Interviewer: The target is a threonyl-tRNA synthetase editing domain-containing protein.

Target sequence: MKILALHCDYVRYEPIEKEIKFAEEVEKKKYEVKEVLLLLTAIESNDNEDTIKKMIEEVKKVMKEIGAKRILLYPFAHLSKDLKKPSEALKLLIKIREEISKISELYSAPFGWNKSLELKVKGHPLAERLLTV

Starting minibinder: RFEVVFSFSGGSPSLERELRRLVREVRRRFPNADDAELLRLLIRALRAFAHRHDVELRLTIYSQ

Folding the sequences together gives this model.
């Protein structure tokens, strides 16, 4: 699993078009989340529930280091060339949402959509982190 | 495949050319970086550039 963690003043996204048949249902509008840890997340072929446990431990560490209290979980397959099958990736993403909601206020971007993404990364040295689990 | 488009306010044509040169330089210096690491390095470089020039930089990412 690859995660690009971005500590942002704001993130804006808009679902544009479904990329797959079983894309999650979402209202096609502009969304905005302020003061957020954005997790751009690629679910890889070998990821499983043990990978999720490791991810949650790394996310807790990052949140503590930077003082973040709000997460936007954002499916972003482009971080990897070794992706899990989309149907299986969605199952793991649902589990990740469950685990993150135990530790943070959570927002989640829809799976299976082409989306526009606009963001403003904060100016501190820990505002961009690449996590590999 | 994804596409990163950057824009800024308060800039000039010469500043935009400098920014594009910086983007090309990051890509040349890290030819073996995967897409995830390259995106991280680019975001860091662009944030430092915006701070040095006192401009606001916005990143728009298009994905397919």
């Amino acid at each position: 699993m690859k995660i690009l963690a971005l500590h942002c003043d704001y993130v804006r996204y808009e679902p544009i078009e479904k990329e797959i048949k079983f894309a999650e249902e979402v209202e096609k509008k502009k969304y905005e989340v302020k003061e957020v840890l954005l997790l751009l997340t690629a679910i890889e072929s070998n990821d499983n529930e043990d990978t999720i446990k490791k991810m949650i431990e790394e996310v807790k560490k990052v949140m503590k280091e930077i003082g973040a209290k709000r997460i936007l979980l954002y499916p972003f397959a482009h971080l990897s060339k070794d992706l899990k099958k989309p149907s299986e990736a969605l199952k793991l993403l649902i589990k990740i949402r469950e685990e993150i909601s135990k530790i943070s206020e959570l927002y989640s971007a829809p799976f299976g959509w082409n989306k526009s993404l606009e963001l403003k990364v904060k100016g501190h040295p820990l505002a961009e982190r690449l996590l590999t689990v | 495949r994804f596409e990163v488009v950057f824009s800024f306010s308060g800039g000039s044509p010469s500043l935009e050319r400098e920014l594009r040169r910086l983007v090309r330089e990051v890509r040349r210096r890290f030819p073996n970086a995967d897409d995830a690491e390259l995106l991280r390095l680019l975001i860091r470089a662009l944030r430092a550039f915006a701070h040095r020039h006192d401009v606001e930089l916005r990143l728009t990412i298009y994905s397919q």

All structures and binding effects discussed here are predicted by computation, not measured.

The first variant makes the binder mutations p.Phe2Ile and p.Arg40Met. How does it fare?

Designer: It ranks about level with the start, which remains the working design. The start has no reliable placement on the target. In the variant, binder Ile2 meets target Phe76 and His78, while Met40, on the binder's second helix, lies against target Leu4, Arg129 and Leu130. These contacts look reasonable but bring no clear gain.

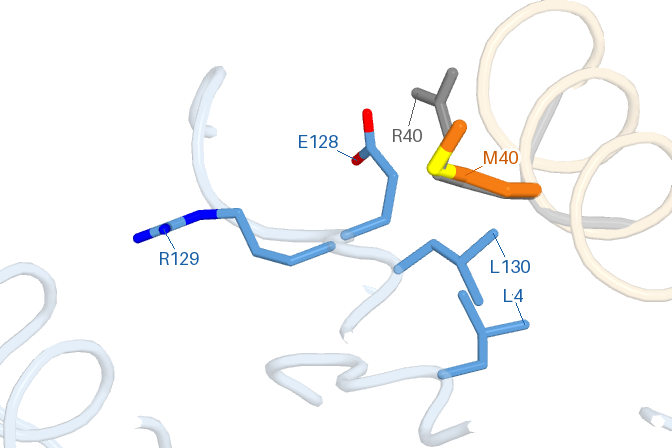
Binder p.Arg40Met is shown with the old side chain gray, the new one orange, and target Leu4, Glu128, Arg129 and Leu130 blue. In every panel, a dashed line is a polar contact in that particular model; only those that persist from model to model count as bonds in the text.

Interviewer: What about p.Asp35Leu with p.Leu59Tyr?

Designer: That ranks lower. The binder's second helix loses a negative charge and its second strand gains a bulky ring. With placement uncertain before and after, contacts cannot explain the drop.

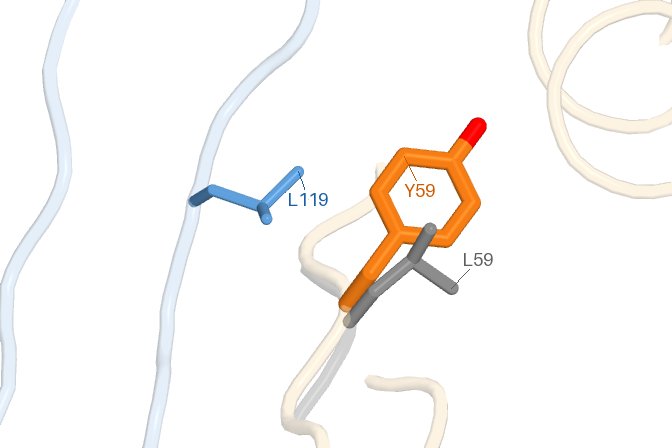
Binder p.Leu59Tyr is shown with target Leu119.

Interviewer: And p.Arg44Asn with p.Arg47Tyr?

Designer: Predicted affinity is lower. Both mutations take positive charge off the second helix. That charge may matter, but the variant finds no dependable position from which to judge.

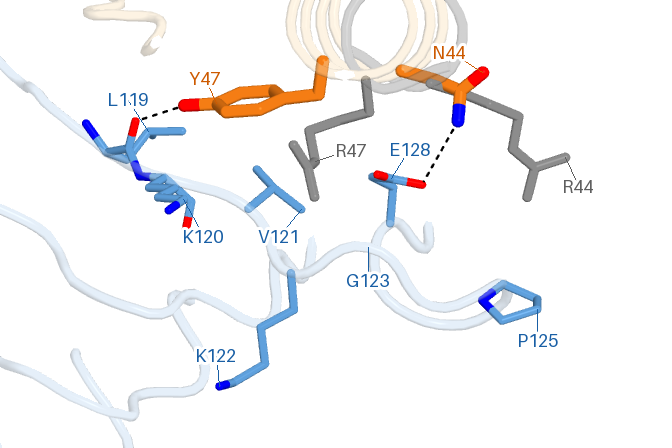
Binder p.Arg47Tyr and p.Arg44Asn appear with target Leu119 through Gly123, Pro125 and Glu128.

Interviewer: How do p.Phe2Tyr, p.Leu39Glu, p.Arg40Pro and p.Ile43Val do together?

Designer: They rank worse, and the docking stays unresolved. Proline tends to disrupt a helix, and glutamate puts charge where a hydrophobic side chain was. Either could hurt, though the combination isolates neither.

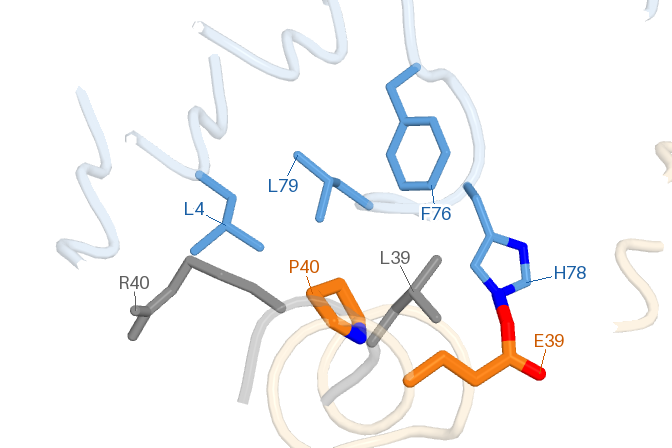
Binder p.Arg40Pro and p.Leu39Glu appear with target Leu4, Phe76, His78 and Leu79, the old binder overlaid on the new pose.

Interviewer: Next come p.Arg47Leu and p.Gln64Leu.

Designer: The variant ranks below the start. Leucines replace polar residues on the second helix and at the binder's tail, yet the extra hydrophobic surface produces no convincing interface.

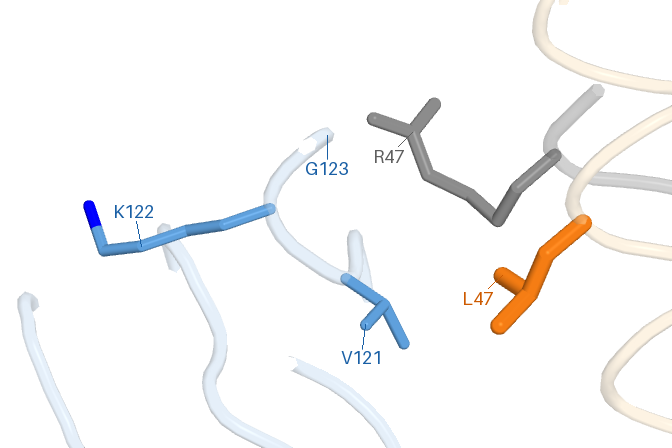
Binder p.Arg47Leu is drawn with target Val121, Lys122 and Gly123.

Interviewer: What happens with p.Asp34Leu and p.Arg44Leu?

Designer: They rank lower too. A loop and the helix after it each give up a charged residue. The binder's position remains unclear, so I cannot point to a lost contact.

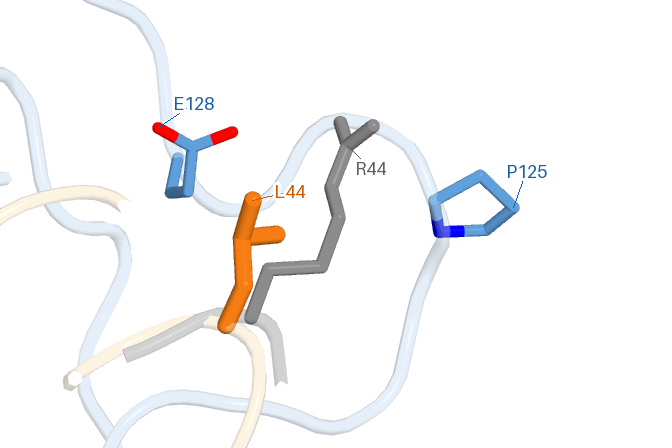
Binder p.Arg44Leu is drawn with target Pro125 and Glu128.

Interviewer: And p.Phe2Tyr paired with p.Arg40Asn?

Designer: This pair ranks worse, with no trustworthy placement. Isoleucine and methionine at the same binder positions hold level, so the added hydroxyl or the short, polar asparagine may suit these sites less well.

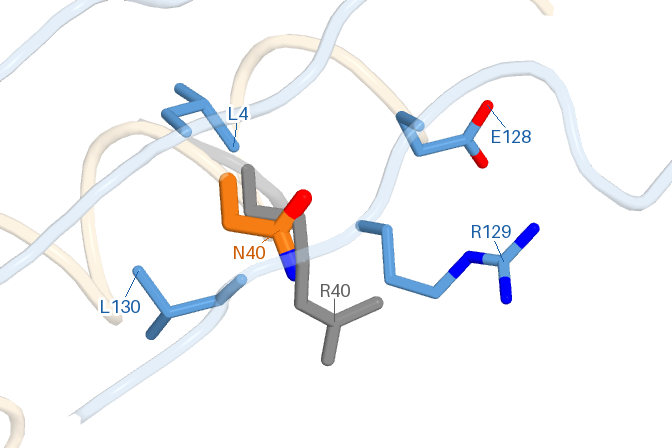
Binder p.Arg40Asn appears with target Leu4, Glu128, Arg129 and Leu130.

Interviewer: What does p.Ala36Asn with p.Arg47Leu give?

Designer: Lower predicted affinity, and still no settled interface. Every variant so far that replaces binder Arg47 falls behind, which hints that it is useful, although each carries another mutation.

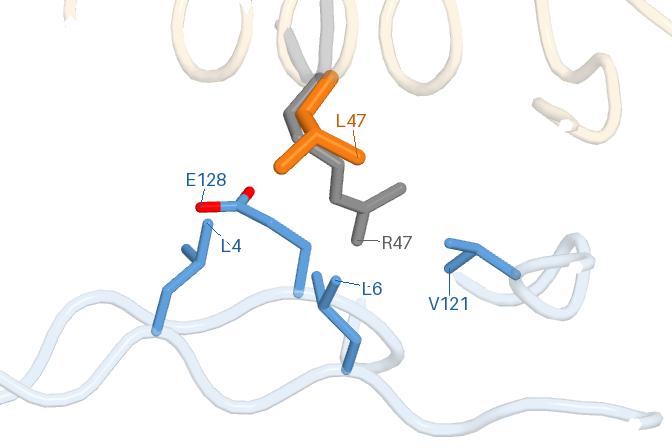
Binder p.Arg47Leu appears with target Leu4, Leu6, Val121 and Glu128, the old binder superimposed on the new pose.

Interviewer: How about p.Glu56Leu and p.Leu59Arg?

Designer: They rank worse. The binder's second strand trades an acid for a hydrophobic residue, and a hydrophobic residue for a base. Neither complex is defined well enough to show which matters.

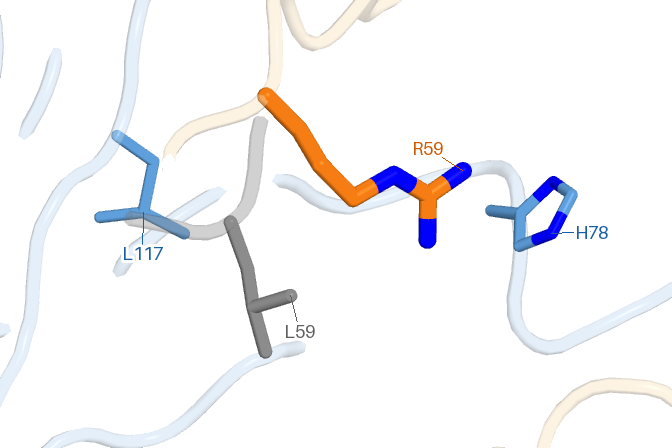
Binder p.Leu59Arg appears with target His78 and Leu117, the old binder overlaid on the new pose.

Interviewer: Then p.Phe2Leu with p.Leu39Ala?

Designer: That variant ranks lower. Both hydrophobic side chains shrink, which could cost packing within the binder or against the target, but the uncertain docking leaves this a guess.

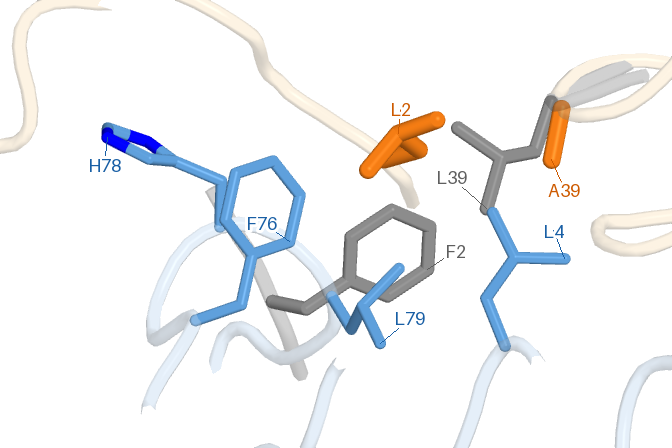
Binder p.Phe2Leu and p.Leu39Ala appear with target Leu4, Phe76, His78 and Leu79, the old binder superimposed on the new pose.

Interviewer: What about p.Glu37Asp and p.Arg58Glu?

Designer: Predicted affinity is lower. Aspartate generally suits a helix less well than glutamate, and the other mutation reverses a charge on the second strand. There are no reliable contacts to decide between those explanations.

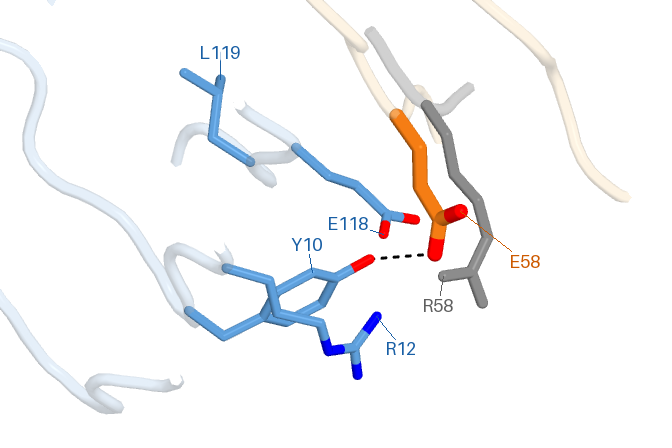
Binder p.Arg58Glu is shown with target Tyr10, Arg12, Glu118 and Leu119.

Interviewer: And p.Ala36Gly with p.Glu56Asp?

Designer: It ranks worse, so the start is still the working design. Glycine may loosen the second helix, while aspartate shortens a side chain and keeps its charge. The binding geometry is again unresolved.

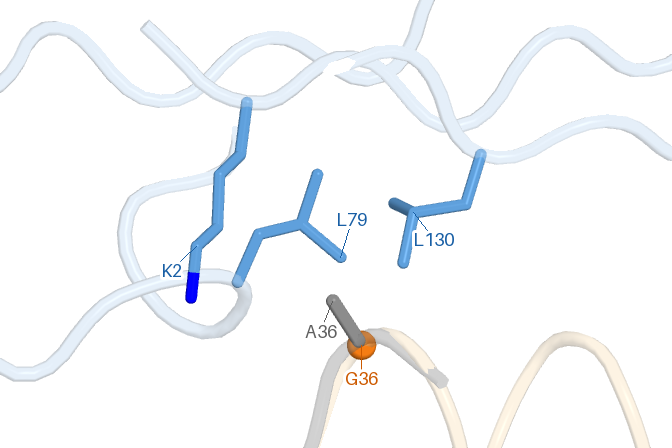
Binder p.Ala36Gly is shown with target Lys2, Leu79 and Leu130.

Interviewer: How does p.Arg1Gly with p.Glu56Asp fare?

Designer: It ranks higher and becomes the working design. Unlike the start, it takes a well-defined position, with binder Asp56 resting against target Lys120 in a salt bridge, a pairing of opposite charges. Binder Gly1 only grazes target His78. The same aspartate is in the previous, lower-ranked variant, so the accompanying mutation matters and the salt bridge cannot take sole credit.

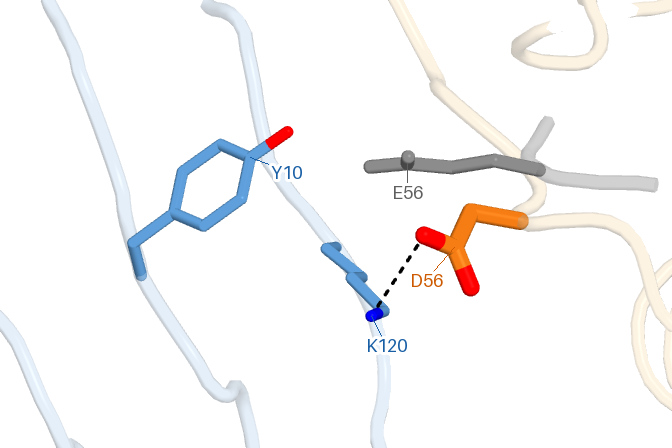
Binder p.Glu56Asp is drawn with target Tyr10 and Lys120.

Interviewer: From that working design, what do p.Asp56Glu and p.Ser63Leu do?

Designer: The variant ranks lower and is set aside. Beforehand, binder Asp56 pairs with target Lys120, while binder Ser63 touches target His78 and hydrogen-bonds to target Asn114. Afterwards the placement is uncertain. Leucine's side chain cannot hydrogen-bond, and the longer glutamate may fit less well, so either could contribute.

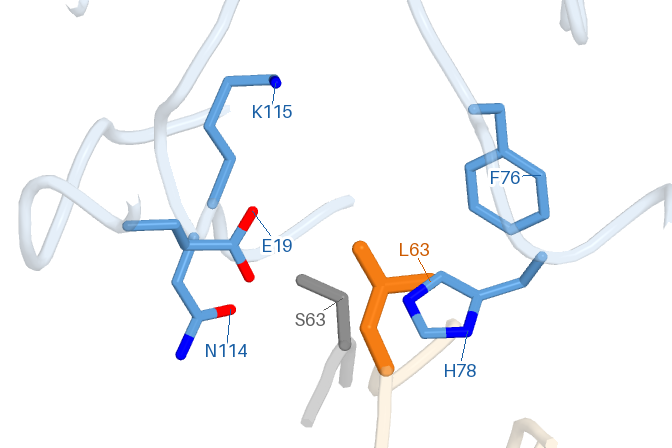
Binder p.Ser63Leu appears with target Glu19, Phe76, His78, Asn114 and Lys115.

Interviewer: And p.Leu59Val with p.Ser63Glu?

Designer: Predicted affinity is far higher, and both mutations enter the working design. Binder Val59 keeps leucine's packing and backbone hydrogen bond with target Leu119. Binder Glu63 reaches further than serine: it gives up the hydrogen bonds to target Asn114 but lies against target Phe76, His78 and Asn114, and hydrogen-bonds to that histidine. It also engages target Lys115 through a salt bridge and hydrogen bonds to its backbone.

Elsewhere, binder Leu57 gains backbone pairing with target Val121, and binder Arg47 bonds to the backbone of target Gly123. In exchange, binder Asp34, Ala36 and Arg40 lose contacts with target Lys2, Leu130 and Arg129 respectively, and binder Asp56 comes near the like-charged target Asp9. My inference is that the second strand is better secured at both ends. Valine favors strands, so both mutations may help.

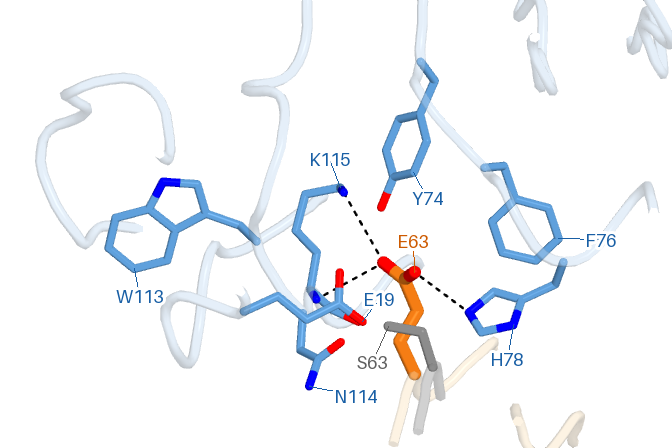
Binder p.Ser63Glu is shown with target residues including Phe76, His78, Asn114 and Lys115.

Interviewer: What comes of p.Arg47His and p.Gln64His?

Designer: The ranking is essentially unchanged, and neither is kept. Binder Arg47 lies against target Val121 and Pro125 and bonds to the backbone of target Gly123 and His124. Histidine instead meets target Lys120 and Val121, bonding to the latter's backbone. Binder residue 64 shifts its glancing contact from target Asn114 to His78.

Binder Arg40 and Ile43 lose interactions with target Glu128, but binder Asp34 and Ala36 recover theirs with target Lys2 and Leu130. Binder Gly1 also bonds to target His78, and binder Asp56 clears target Asp9. The gains and losses plausibly cancel.

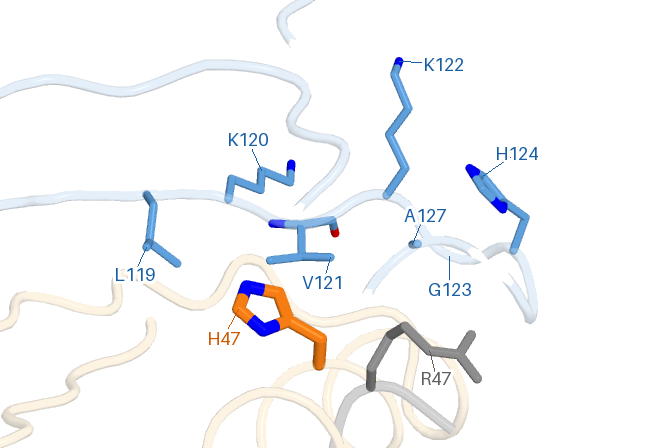
Binder p.Arg47His appears with target Leu119 through His124 and Ala127.

Interviewer: How about p.Asp56Tyr with p.Glu63Asp?

Designer: That ranks far worse, and the binder no longer docks convincingly. Tyrosine cannot keep binder Asp56's salt bridge to target Lys120. Aspartate preserves binder Glu63's charge but may be too short for its bonds to target His78 and Lys115. Both ends of the strand change together, so their effects cannot be separated.

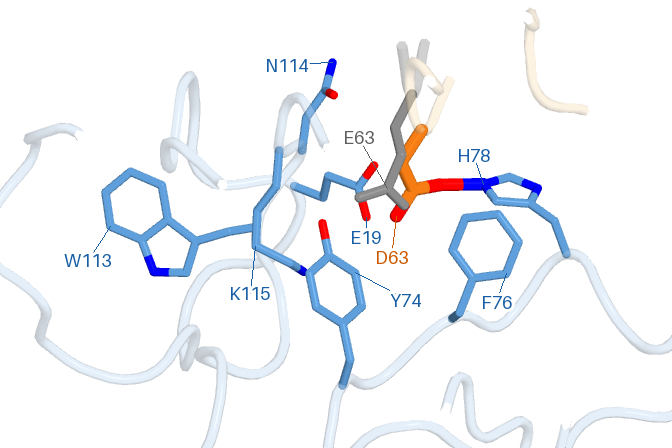
Binder p.Glu63Asp is drawn with target residues including Phe76, His78, Asn114 and Lys115.

Interviewer: And p.Asp34Ala with p.Arg44Lys?

Designer: It ranks lower, leaving the working design as it is. Binder Asp34 only brushes target Lys81, and alanine makes no lasting contact. Binder Arg44 forms a salt bridge with target Glu128, which lysine scarcely reaches in this variant. Losing that pairing may explain the drop, though the loop mutation could matter too.

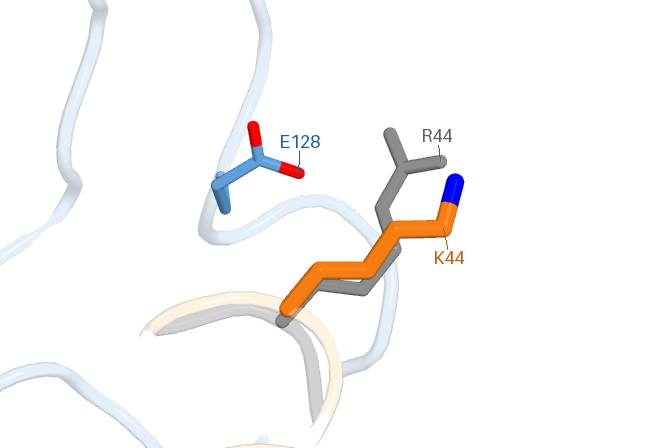
Binder p.Arg44Lys is shown with target Glu128.

Interviewer: What about p.Ser9Asp, p.Arg40Tyr, p.Arg44Lys and p.Tyr62Arg together?

Designer: The variant ranks higher, and all are carried forward. Binder Ser9 has no stable target partner, whereas Asp9 forms a salt bridge with target Lys120. Binder Tyr40 forfeits arginine's salt bridge to target Glu128, but still covers target Leu4, Glu128 and Leu130 and adds Arg129. Here binder Lys44 does keep the salt bridge to target Glu128, so lysine's fit seems to depend on its surroundings. Binder Arg62 only skims target Lys115 and Ser116, where tyrosine rests against that serine.

Binder Asp34 also regains target Lys2, and binder Arg47 settles against target Gly123 and His124, while binder Ile43 leaves target Glu128. The new charge pairs and the broad aromatic ring are plausible contributors, but no mutation is isolated.

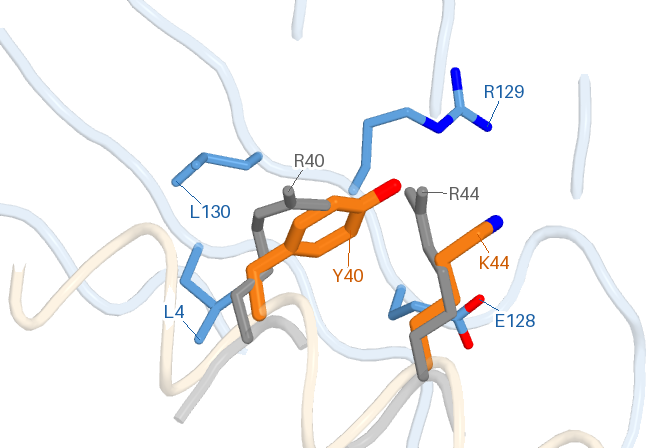
Binder p.Arg40Tyr and p.Arg44Lys appear with target Leu4, Glu128, Arg129 and Leu130.

Interviewer: Which design is best overall?

Designer: This working design, which ranks far higher than the start and has a confidently predicted interface. It carries p.Arg1Gly, p.Ser9Asp, p.Arg40Tyr, p.Arg44Lys, p.Glu56Asp, p.Leu59Val, p.Tyr62Arg and p.Ser63Glu.

Final sequence: GFEVVFSFDGGSPSLERELRRLVREVRRRFPNADDAELLYLLIKALRAFAHRHDVDLRVTIREQ

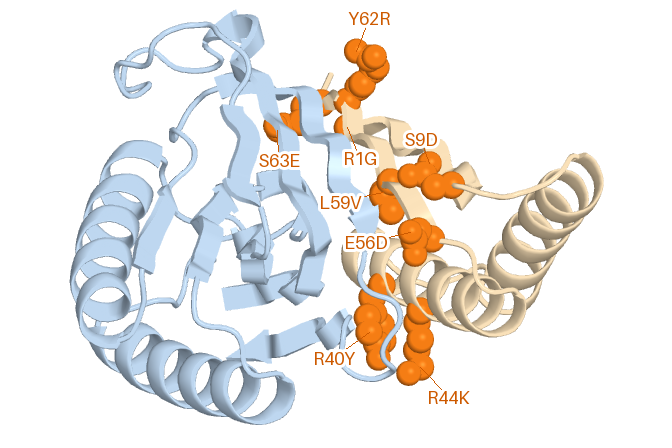
The whole final complex shows the target in pale blue and the binder in pale orange, with side chains that differ from the start as orange spheres.

Interviewer: So what does this target want from a binder?

Designer: The predictions favor a strand that pairs with the target's own, backbone to backbone: binder Leu57, Val59, Ile61 and Glu63 with target Val121, Leu119, Leu117 and Lys115. Its middle suits hydrophobic side chains and its ends suit acids. Binder Glu63 reaches target His78 and Lys115, while binder Asp56, joined by Asp9 from the binder's first strand, meets target Lys120.

They also favor hydrophobic cover nearby, with binder Phe2 on target Phe76 and His78, and binder Ala36, Leu39, Tyr40 and Ile43 over target Leu79, Leu4, Leu130 and Leu6. Positive side chains at binder positions 44 and 47 complement target Glu128, with Arg47 also bonding to the target's backbone at Gly123 and His124. Binder Asp34 pairs with target Lys2.

What to avoid is less certain, because every mutation comes in a combination. The predictions lean against removing the acid at binder position 56, putting leucine or the shorter aspartate at 63, placing tyrosine or arginine at 59, swapping the helix's positive charges for leucines, and introducing proline or glycine into that helix.